The target is an ImmA/IrrE family metallo-endopeptidase, possibly a single domain of it: MNVKTLVETYKTANPFTLADNLGIEYHYVDFPDKLKGRIVVDDEEPIILLNESIKETPMKYFVMGHELKHALDHSDLLGYYSLCYGGKGKLEREANDFAEELMYYFQKEIA

The starting binder is a nanobody, numbered sequentially along its chain: QVQLQESGGGLVQAGGSLRLSCAASGSGLTIASMGWYRQAPGKQRELVAVINIEGANYADSVKGRFTISRDNAKNTVYLQMDSLRPEDTAVYYCNAELWSRPDYGYWGQGTQVTVSS

Computed backbone of the complex, before any changes:
Amino acid sequence: MNVKTLVETYKTANPFTLADNLGIEYHYVDFPDKLKGRIVVDDEEPIILLNESIKETPMKYFVMGHELKHALDHSDLLGYYSLCYGGKGKLEREANDFAEELMYYFQKEIA
Amino acid sequence: QVQLQESGGGLVQAGGSLRLSCAASGSGLTIASMGWYRQAPGKQRELVAVINIEGANYADSVKGRFTISRDNAKNTVYLQMDSLRPEDTAVYYCNAELWSRPDYGYWGQGTQVTVSS
């Protein structure tokens, strides 16, 4: 599902509000490293995990958008980032591109 | 790669005004935040103002006198400096951070602001 369709359907580009509307669960956790976020699957449902370290920064919006793409379009394909050696390259670029476009709409929404 | 170009610095009398501009250029540019820092001789560089998706934040020393604004279409940030004081004299540096590189800031070369008494 593309960014424009999501924003038009739910009338917002706020990635946290989009997750709520889509019924996608998310939690803040304390990751021990530079990992900002990830997807896990519990009982066939994607769950977004965000690092506590970004909770009080504007980067939470970008990371949430990135993980939202994984939750919507990547969780059914992969069983978590194992599609190919270096699979992080393509799917991570897709997630970053999605997040960047979402931030473009979100910045206009709150301007 | 991002290039930042500051303009608008100069000499002004105390109580006067200046407006600084900083234009960001580069391909595929999506900027998470832009801001202004300043450095007076013999002092550490300090934050003046920053603007991001959550709004604007100011150093206490400039609140009520300086206003940061952003034109996203032009990837340009402005600093309106009113009621200038001699202690505002410094080199003012533009800063930008991209969404794709959250821990890496880009810096301009700086523009001199001199406030005479």

All structures and binding outcomes here are computed predictions, not measurements.

## Variant 1: CDR2 and CDR3

What happens when the binder takes N52D, I53V and E54D in CDR2, plus S100D in CDR3?

Prediction: affinity decreases, and the starting sequence remains the working design. There, I53 lies against the target's Y61, F106, Q107 and I110, while N52 and E54 touch its P58. The variant has no reliable bound model. Valine offers less nonpolar surface, and an aspartate at 100 could be repelled by the target's E100, but four simultaneous swaps leave the cause open.

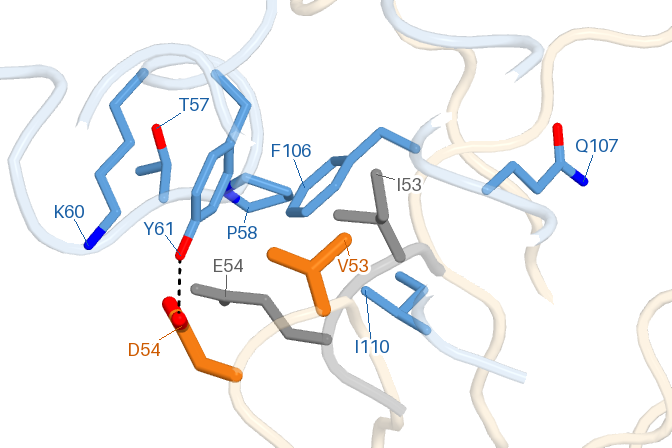
I53V and E54D near target P58, K60, Y61, F106 and I110, with old side chains gray, new ones orange and target residues blue. Only one of the repeated predictions is pictured each time, with dashes for its possible hydrogen bonds; the discussion ignores those that don't recur across predictions.

## Variant 2: position 54

How does E54D fare alone?

Prediction: the variant is a poorer binder and is dropped. The binder's E54 rests on target P58 and Y61 and forms a salt bridge with K60. Aspartate keeps the charge but is one carbon shorter, so it may not reach as well, though the model cannot place the variant firmly enough to tell.

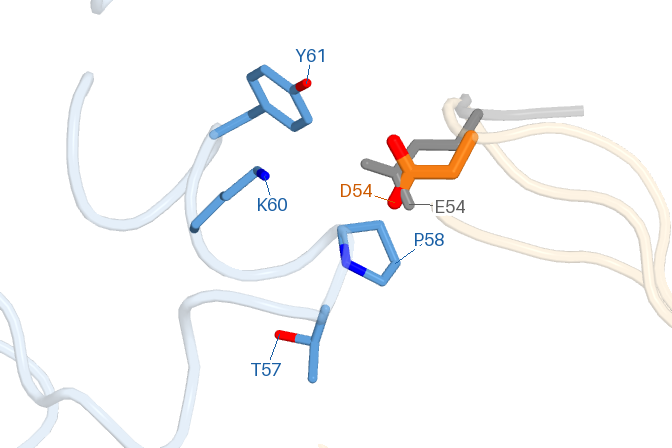
E54D beside target T57, P58, K60 and Y61.

## Variant 3: position 100

What does S100T do in CDR3?

Prediction: affinity increases, and S100T enters the working design. Serine only grazes the target's E100, whereas threonine sits against target F62, N96 and E100. Its added methyl group probably fills spare room beside the aromatic ring. The gain comes even though the binder's N52 loses contact with target P58.

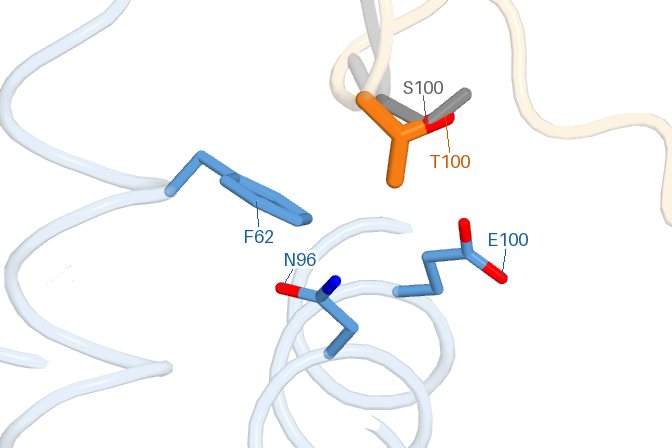
S100T with target F62, N96 and E100.

## Variant 4: position 99

What follows from W99V in CDR3?

Prediction: the effect is strongly negative, so tryptophan stays. The binder's W99 lies against target M59, F62 and M103, a nonpolar patch well suited to a broad ring system. Valine is also nonpolar but probably too small to span it, and no dependable complex emerges.

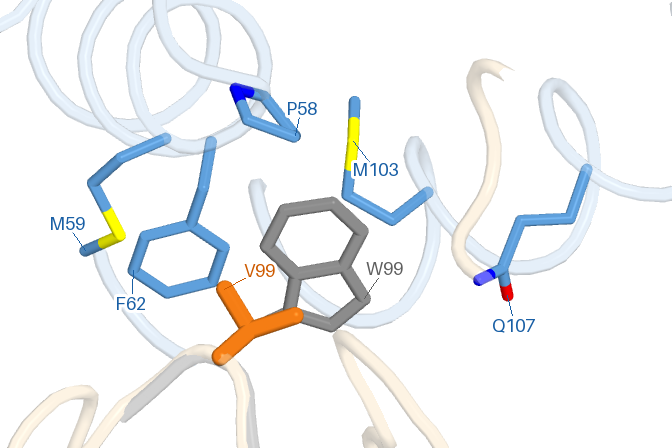
W99V laid onto the earlier design's pose, with target P58, M59, F62, M103 and Q107.

## Variant 5: position 32

How does the design respond to A32V in CDR1?

Prediction: the variant is far less likely to bind and is set aside. The binder's A32 merely brushes target Q107, and the model finds no convincing pose with valine. So light a contact does not explain the drop. Branching next to the backbone may crowd the site or disturb the loop.

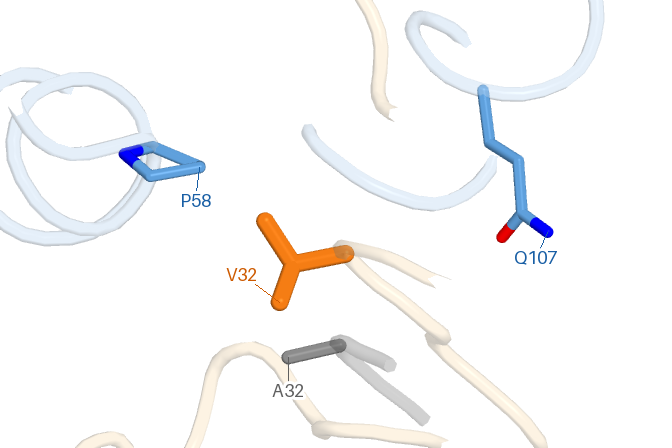
A32V near target P58 and Q107.

## Variant 6: position 32

What about A32D at the same place?

Prediction: affinity falls steeply, and alanine is retained. Its faint contact with target Q107 gives way to an uncertain pose. Aspartate brings a charge close to the backbone, which could be costly if the site is partly shielded from water.

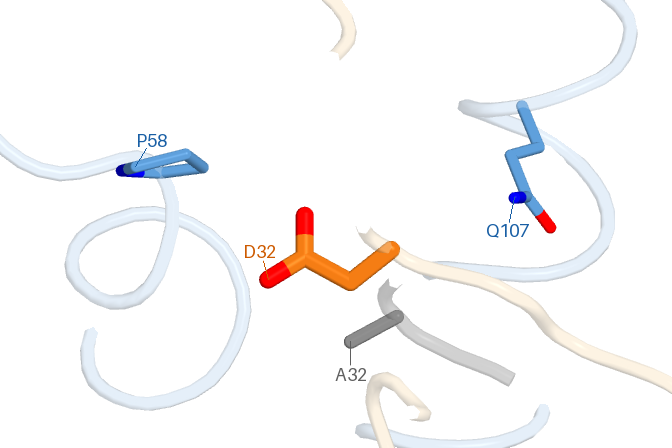
The A32D swap with target P58 and Q107.

## Variant 7: position 54

What is the effect of E54R in CDR2?

Prediction: this is a much poorer binder, and the working design is unchanged. The binder's E54 now touches target P58 and Y61 without its earlier salt bridge. Arginine is bulkier and reverses the charge near the target's K60, so crowding or repulsion is plausible. The variant's placement is too uncertain to confirm either.

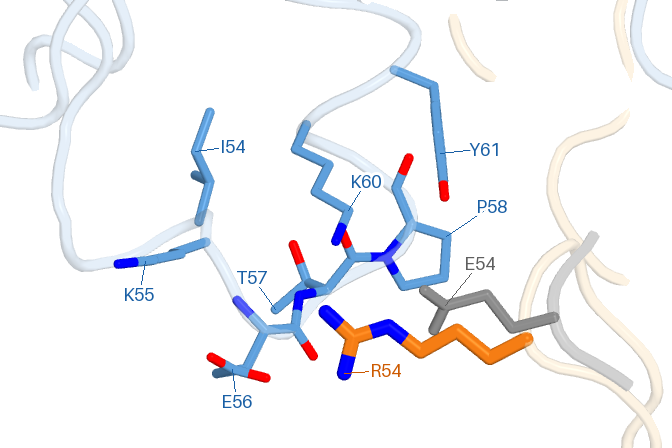
E54R laid onto the earlier design's pose, near target K55, E56, P58, K60 and Y61.

## Variant 8: position 29

Where does L29R in CDR1 lead?

Prediction: the effect is positive, and L29R is carried forward. Leucine has no lasting contact with the target, while arginine forms salt bridges with target D97 and E100. The neighboring binder residue, T30, also gains hydrogen bonds to E100 and contact with target Y104. A long, positive side chain seems to suit this acidic patch and may draw the loop closer.

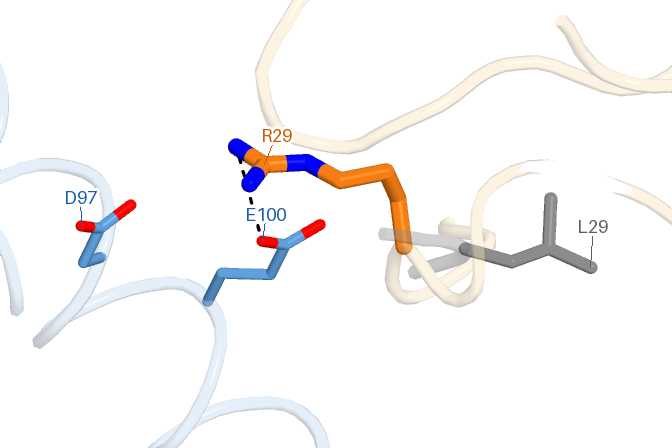
L29R with target D97 and E100.

## Variant 9: position 99

How does W99I in CDR3 compare with the working design?

Prediction: affinity decreases sharply, so the swap is discarded. By now the binder's W99 covers target P58, M59, F62, M103 and Q107 and hydrogen-bonds to Q107. Isoleucine, like valine, yields no trustworthy pose. Both lack the flat ring and its hydrogen-bond donor, which suggests that nonpolar character alone is insufficient.

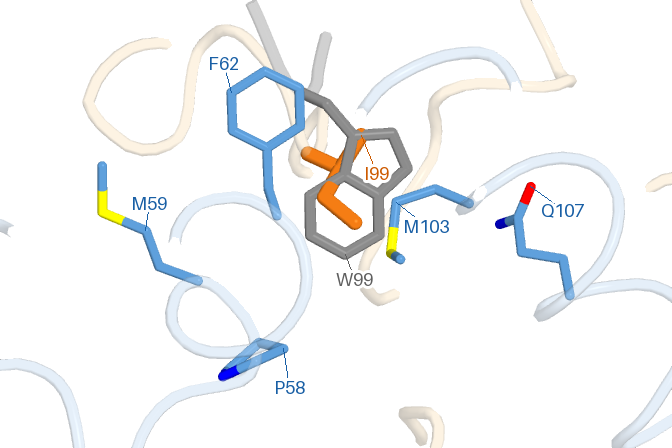
W99I with target P58, M59, F62, M103 and Q107.

## Variant 10: position 30

What does T30R, a second arginine in this stretch of CDR1, do?

Prediction: affinity is about the same, and the working design keeps T30. Threonine hydrogen-bonds with target E100 and touches Y104, while arginine only rests against E100. The binder's R29 trades its salt bridges to target D97 and E100 for one to E101 and picks up Y104. Binder I31 loses its backbone hydrogen bond to target Q107. These gains and losses appear to cancel.

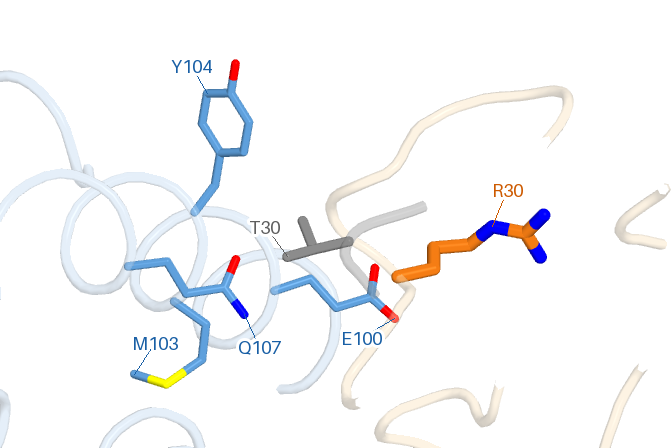
T30R near target E100, M103, Y104 and Q107.

## Variant 11: all three CDRs

What comes of combining A32M and S33E in CDR1, E54D in CDR2 and E97K in CDR3?

Prediction: the variant is a better binder, and all four swaps join the working design. Binder M32 reaches target M59, where alanine only skimmed Q107. Being flexible, unbranched and nonpolar, methionine may fit where valine and aspartate do not. Binder positions 33 and 97 make no persistent target contact before or after. The binder's T30 loses one hydrogen bond to target E100, and its I53 leaves Q107.

Binder D54 only grazes target T57, P58 and Y61. E54D is unfavorable alone in variant 2, but here the glutamate it replaces touches just P58, so there may be less to lose. No single swap can be credited with the gain.

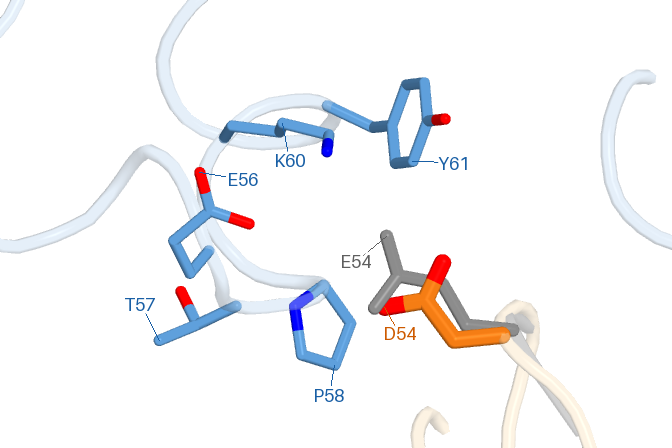
E54D with target E56, T57, P58, K60 and Y61.

## Variant 12: all three CDRs

How do R29S and I31L in CDR1, N57T in CDR2 and T100S in CDR3 act together?

Prediction: binding becomes less likely, and none is kept. Binder S29 loses arginine's salt bridge to target E100, and T30 lets go of that residue too. Binder S100 gains a hydrogen bond to E100 but gives up threonine's contact with target F62. Binder L31 keeps the backbone hydrogen bond to target Q107, and position 57 still has no steady contact. Undoing two earlier gains is a plausible cause, though this variant isolates neither.

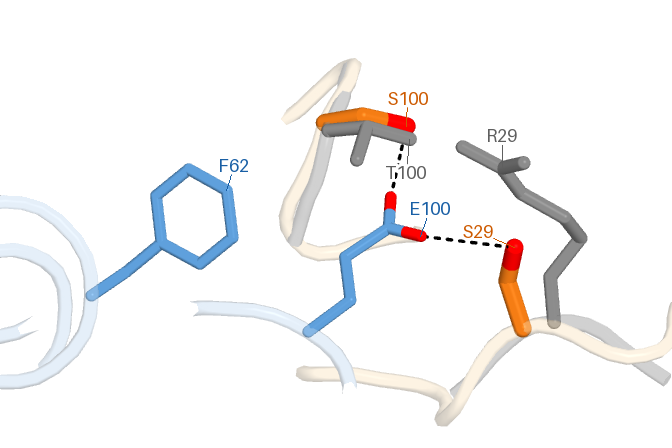
T100S and R29S with target F62 and E100.

## Variant 13: all three CDRs

What if CDR1 takes R29Q and I31V, CDR2 takes D54N and CDR3 takes P102R?

Prediction: affinity drops greatly, and the working design stands. The model cannot settle on a complex. Glutamine lacks the charge for binder R29's salt bridge to target E100, and arginine replaces a rigid proline that rests on target M59. Either could matter, as could the shorter side chain at 31 or the lost charge at 54.

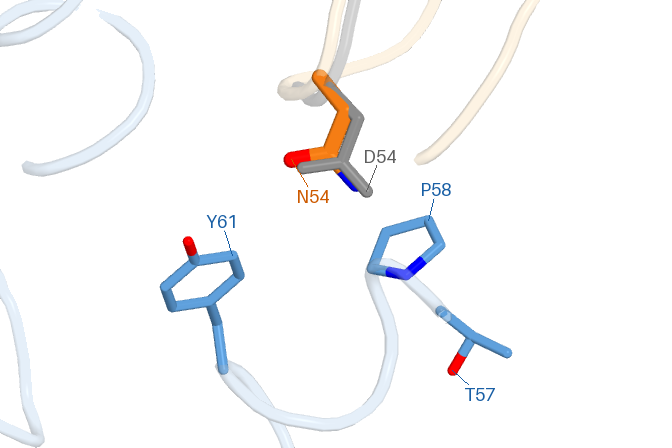
D54N laid onto the earlier design's pose, with target T57, P58 and Y61.

## Variant 14: position 99

What does W99L do in CDR3?

Prediction: the effect is large and negative, so W99 remains. No credible pose replaces its contacts with target P58, M59, F62, M103 and Q107. Leucine branches farther from the backbone than valine or isoleucine, yet is likewise far poorer. The shared problem is probably the loss of tryptophan's broad ring.

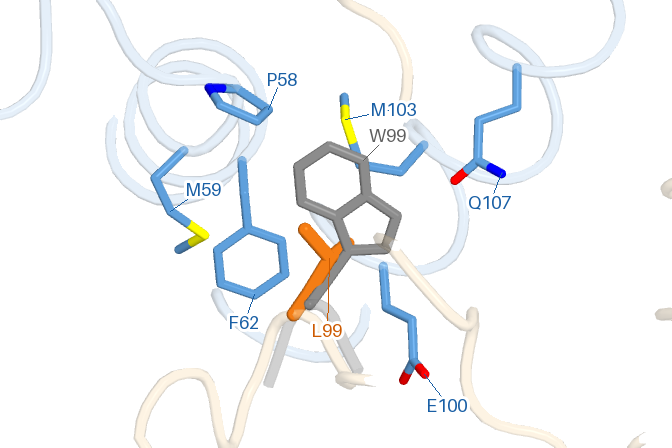
W99L laid onto the earlier design's pose, with target P58, M59, F62, M103 and Q107.

## Variant 15: all three CDRs

What results from R29E in CDR1, I53N and D54Y in CDR2, and P102V in CDR3?

Prediction: the variant is much less likely to bind and is not adopted. Its pose is unresolved. Glutamate at binder position 29 puts a negative charge where arginine pairs with target E100. Asparagine at 53 makes polar a side chain that lies against target P58, Y61, F106 and I110. Both look unfavorable, but cannot be separated from the added bulk at 54 or the loss of the proline beside target M59.

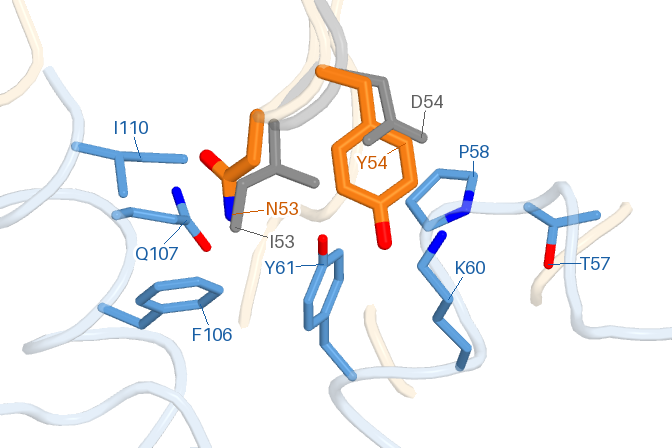
I53N and D54Y laid onto the earlier design's pose, with target P58, K60, Y61, F106 and I110.

## Variant 16: position 31

How does I31F play out in CDR1?

Prediction: affinity decreases, and isoleucine is kept. The backbone hydrogen bond to target Q107 survives, but the ring adds no target contact. Elsewhere, binder T30 loses its hold on target E100 and W99 its hydrogen bond to Q107, while binder T100 gains contact with target N96. The larger side chain may shift the loops around it.

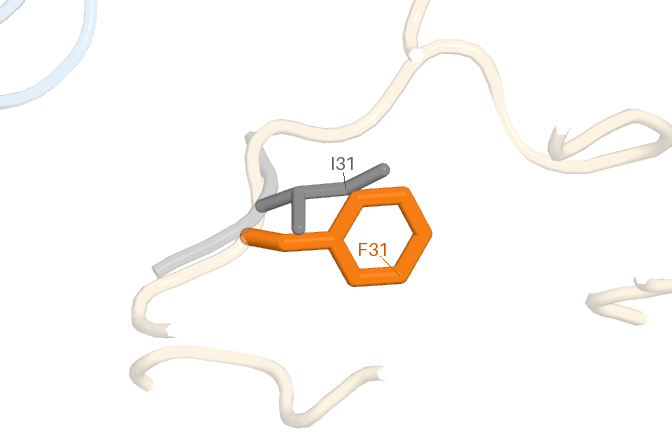
Close-up of I31F, with no target residue near enough to be drawn.

## What the predictions favor

The best design overall is variant 11, carrying L29R, A32M, S33E, E54D, E97K and S100T. It is a far better predicted binder than the start, though its interface is modelled with only moderate confidence.

Its sequence: QVQLQESGGGLVQAGGSLRLSCAASGSGRTIMEMGWYRQAPGKQRELVAVINIDGANYADSVKGRFTISRDNAKNTVYLQMDSLRPEDTAVYYCNAKLWTRPDYGYWGQGTQVTVSS

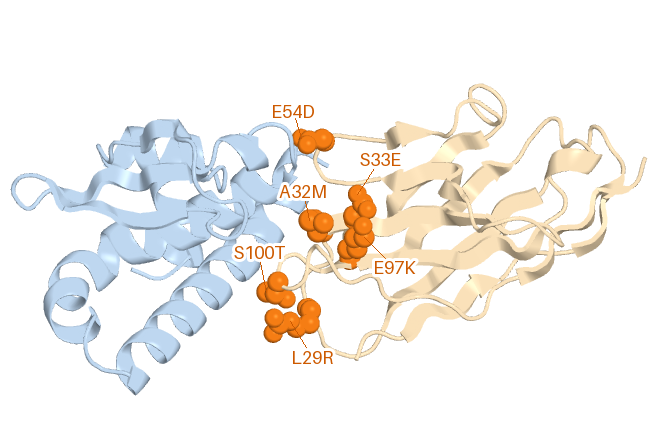
The whole final complex, with the target pale blue, the binder pale orange and side chains that differ from the start as orange spheres.

The predictions favor a binder that covers two helical stretches of the target, around P58 to F62 and E100 to I110. Tryptophan at binder position 99 is central, spanning the nonpolar patch and hydrogen-bonding to target Q107. Around it, binder I53 supplies nonpolar contact with target P58, Y61, F106 and I110, N52 touches P58, and M32 and P102 meet M59. These residues are never varied alone in their final form, so their separate worth is less certain.

Single swaps support threonine at binder position 100, beside target F62, and arginine at 29, facing the acidic patch around target E100. Binder T30 and I31 add backbone hydrogen bonds to target E100 and Q107, although arginine at 30 does about as well.

The model disfavors smaller aliphatic residues at binder position 99, valine or aspartate at 32, phenylalanine at 31 and arginine at 54. Aspartate at 54 is unfavorable alone in the starting design but tolerated in the final combination, so it needs judging in context.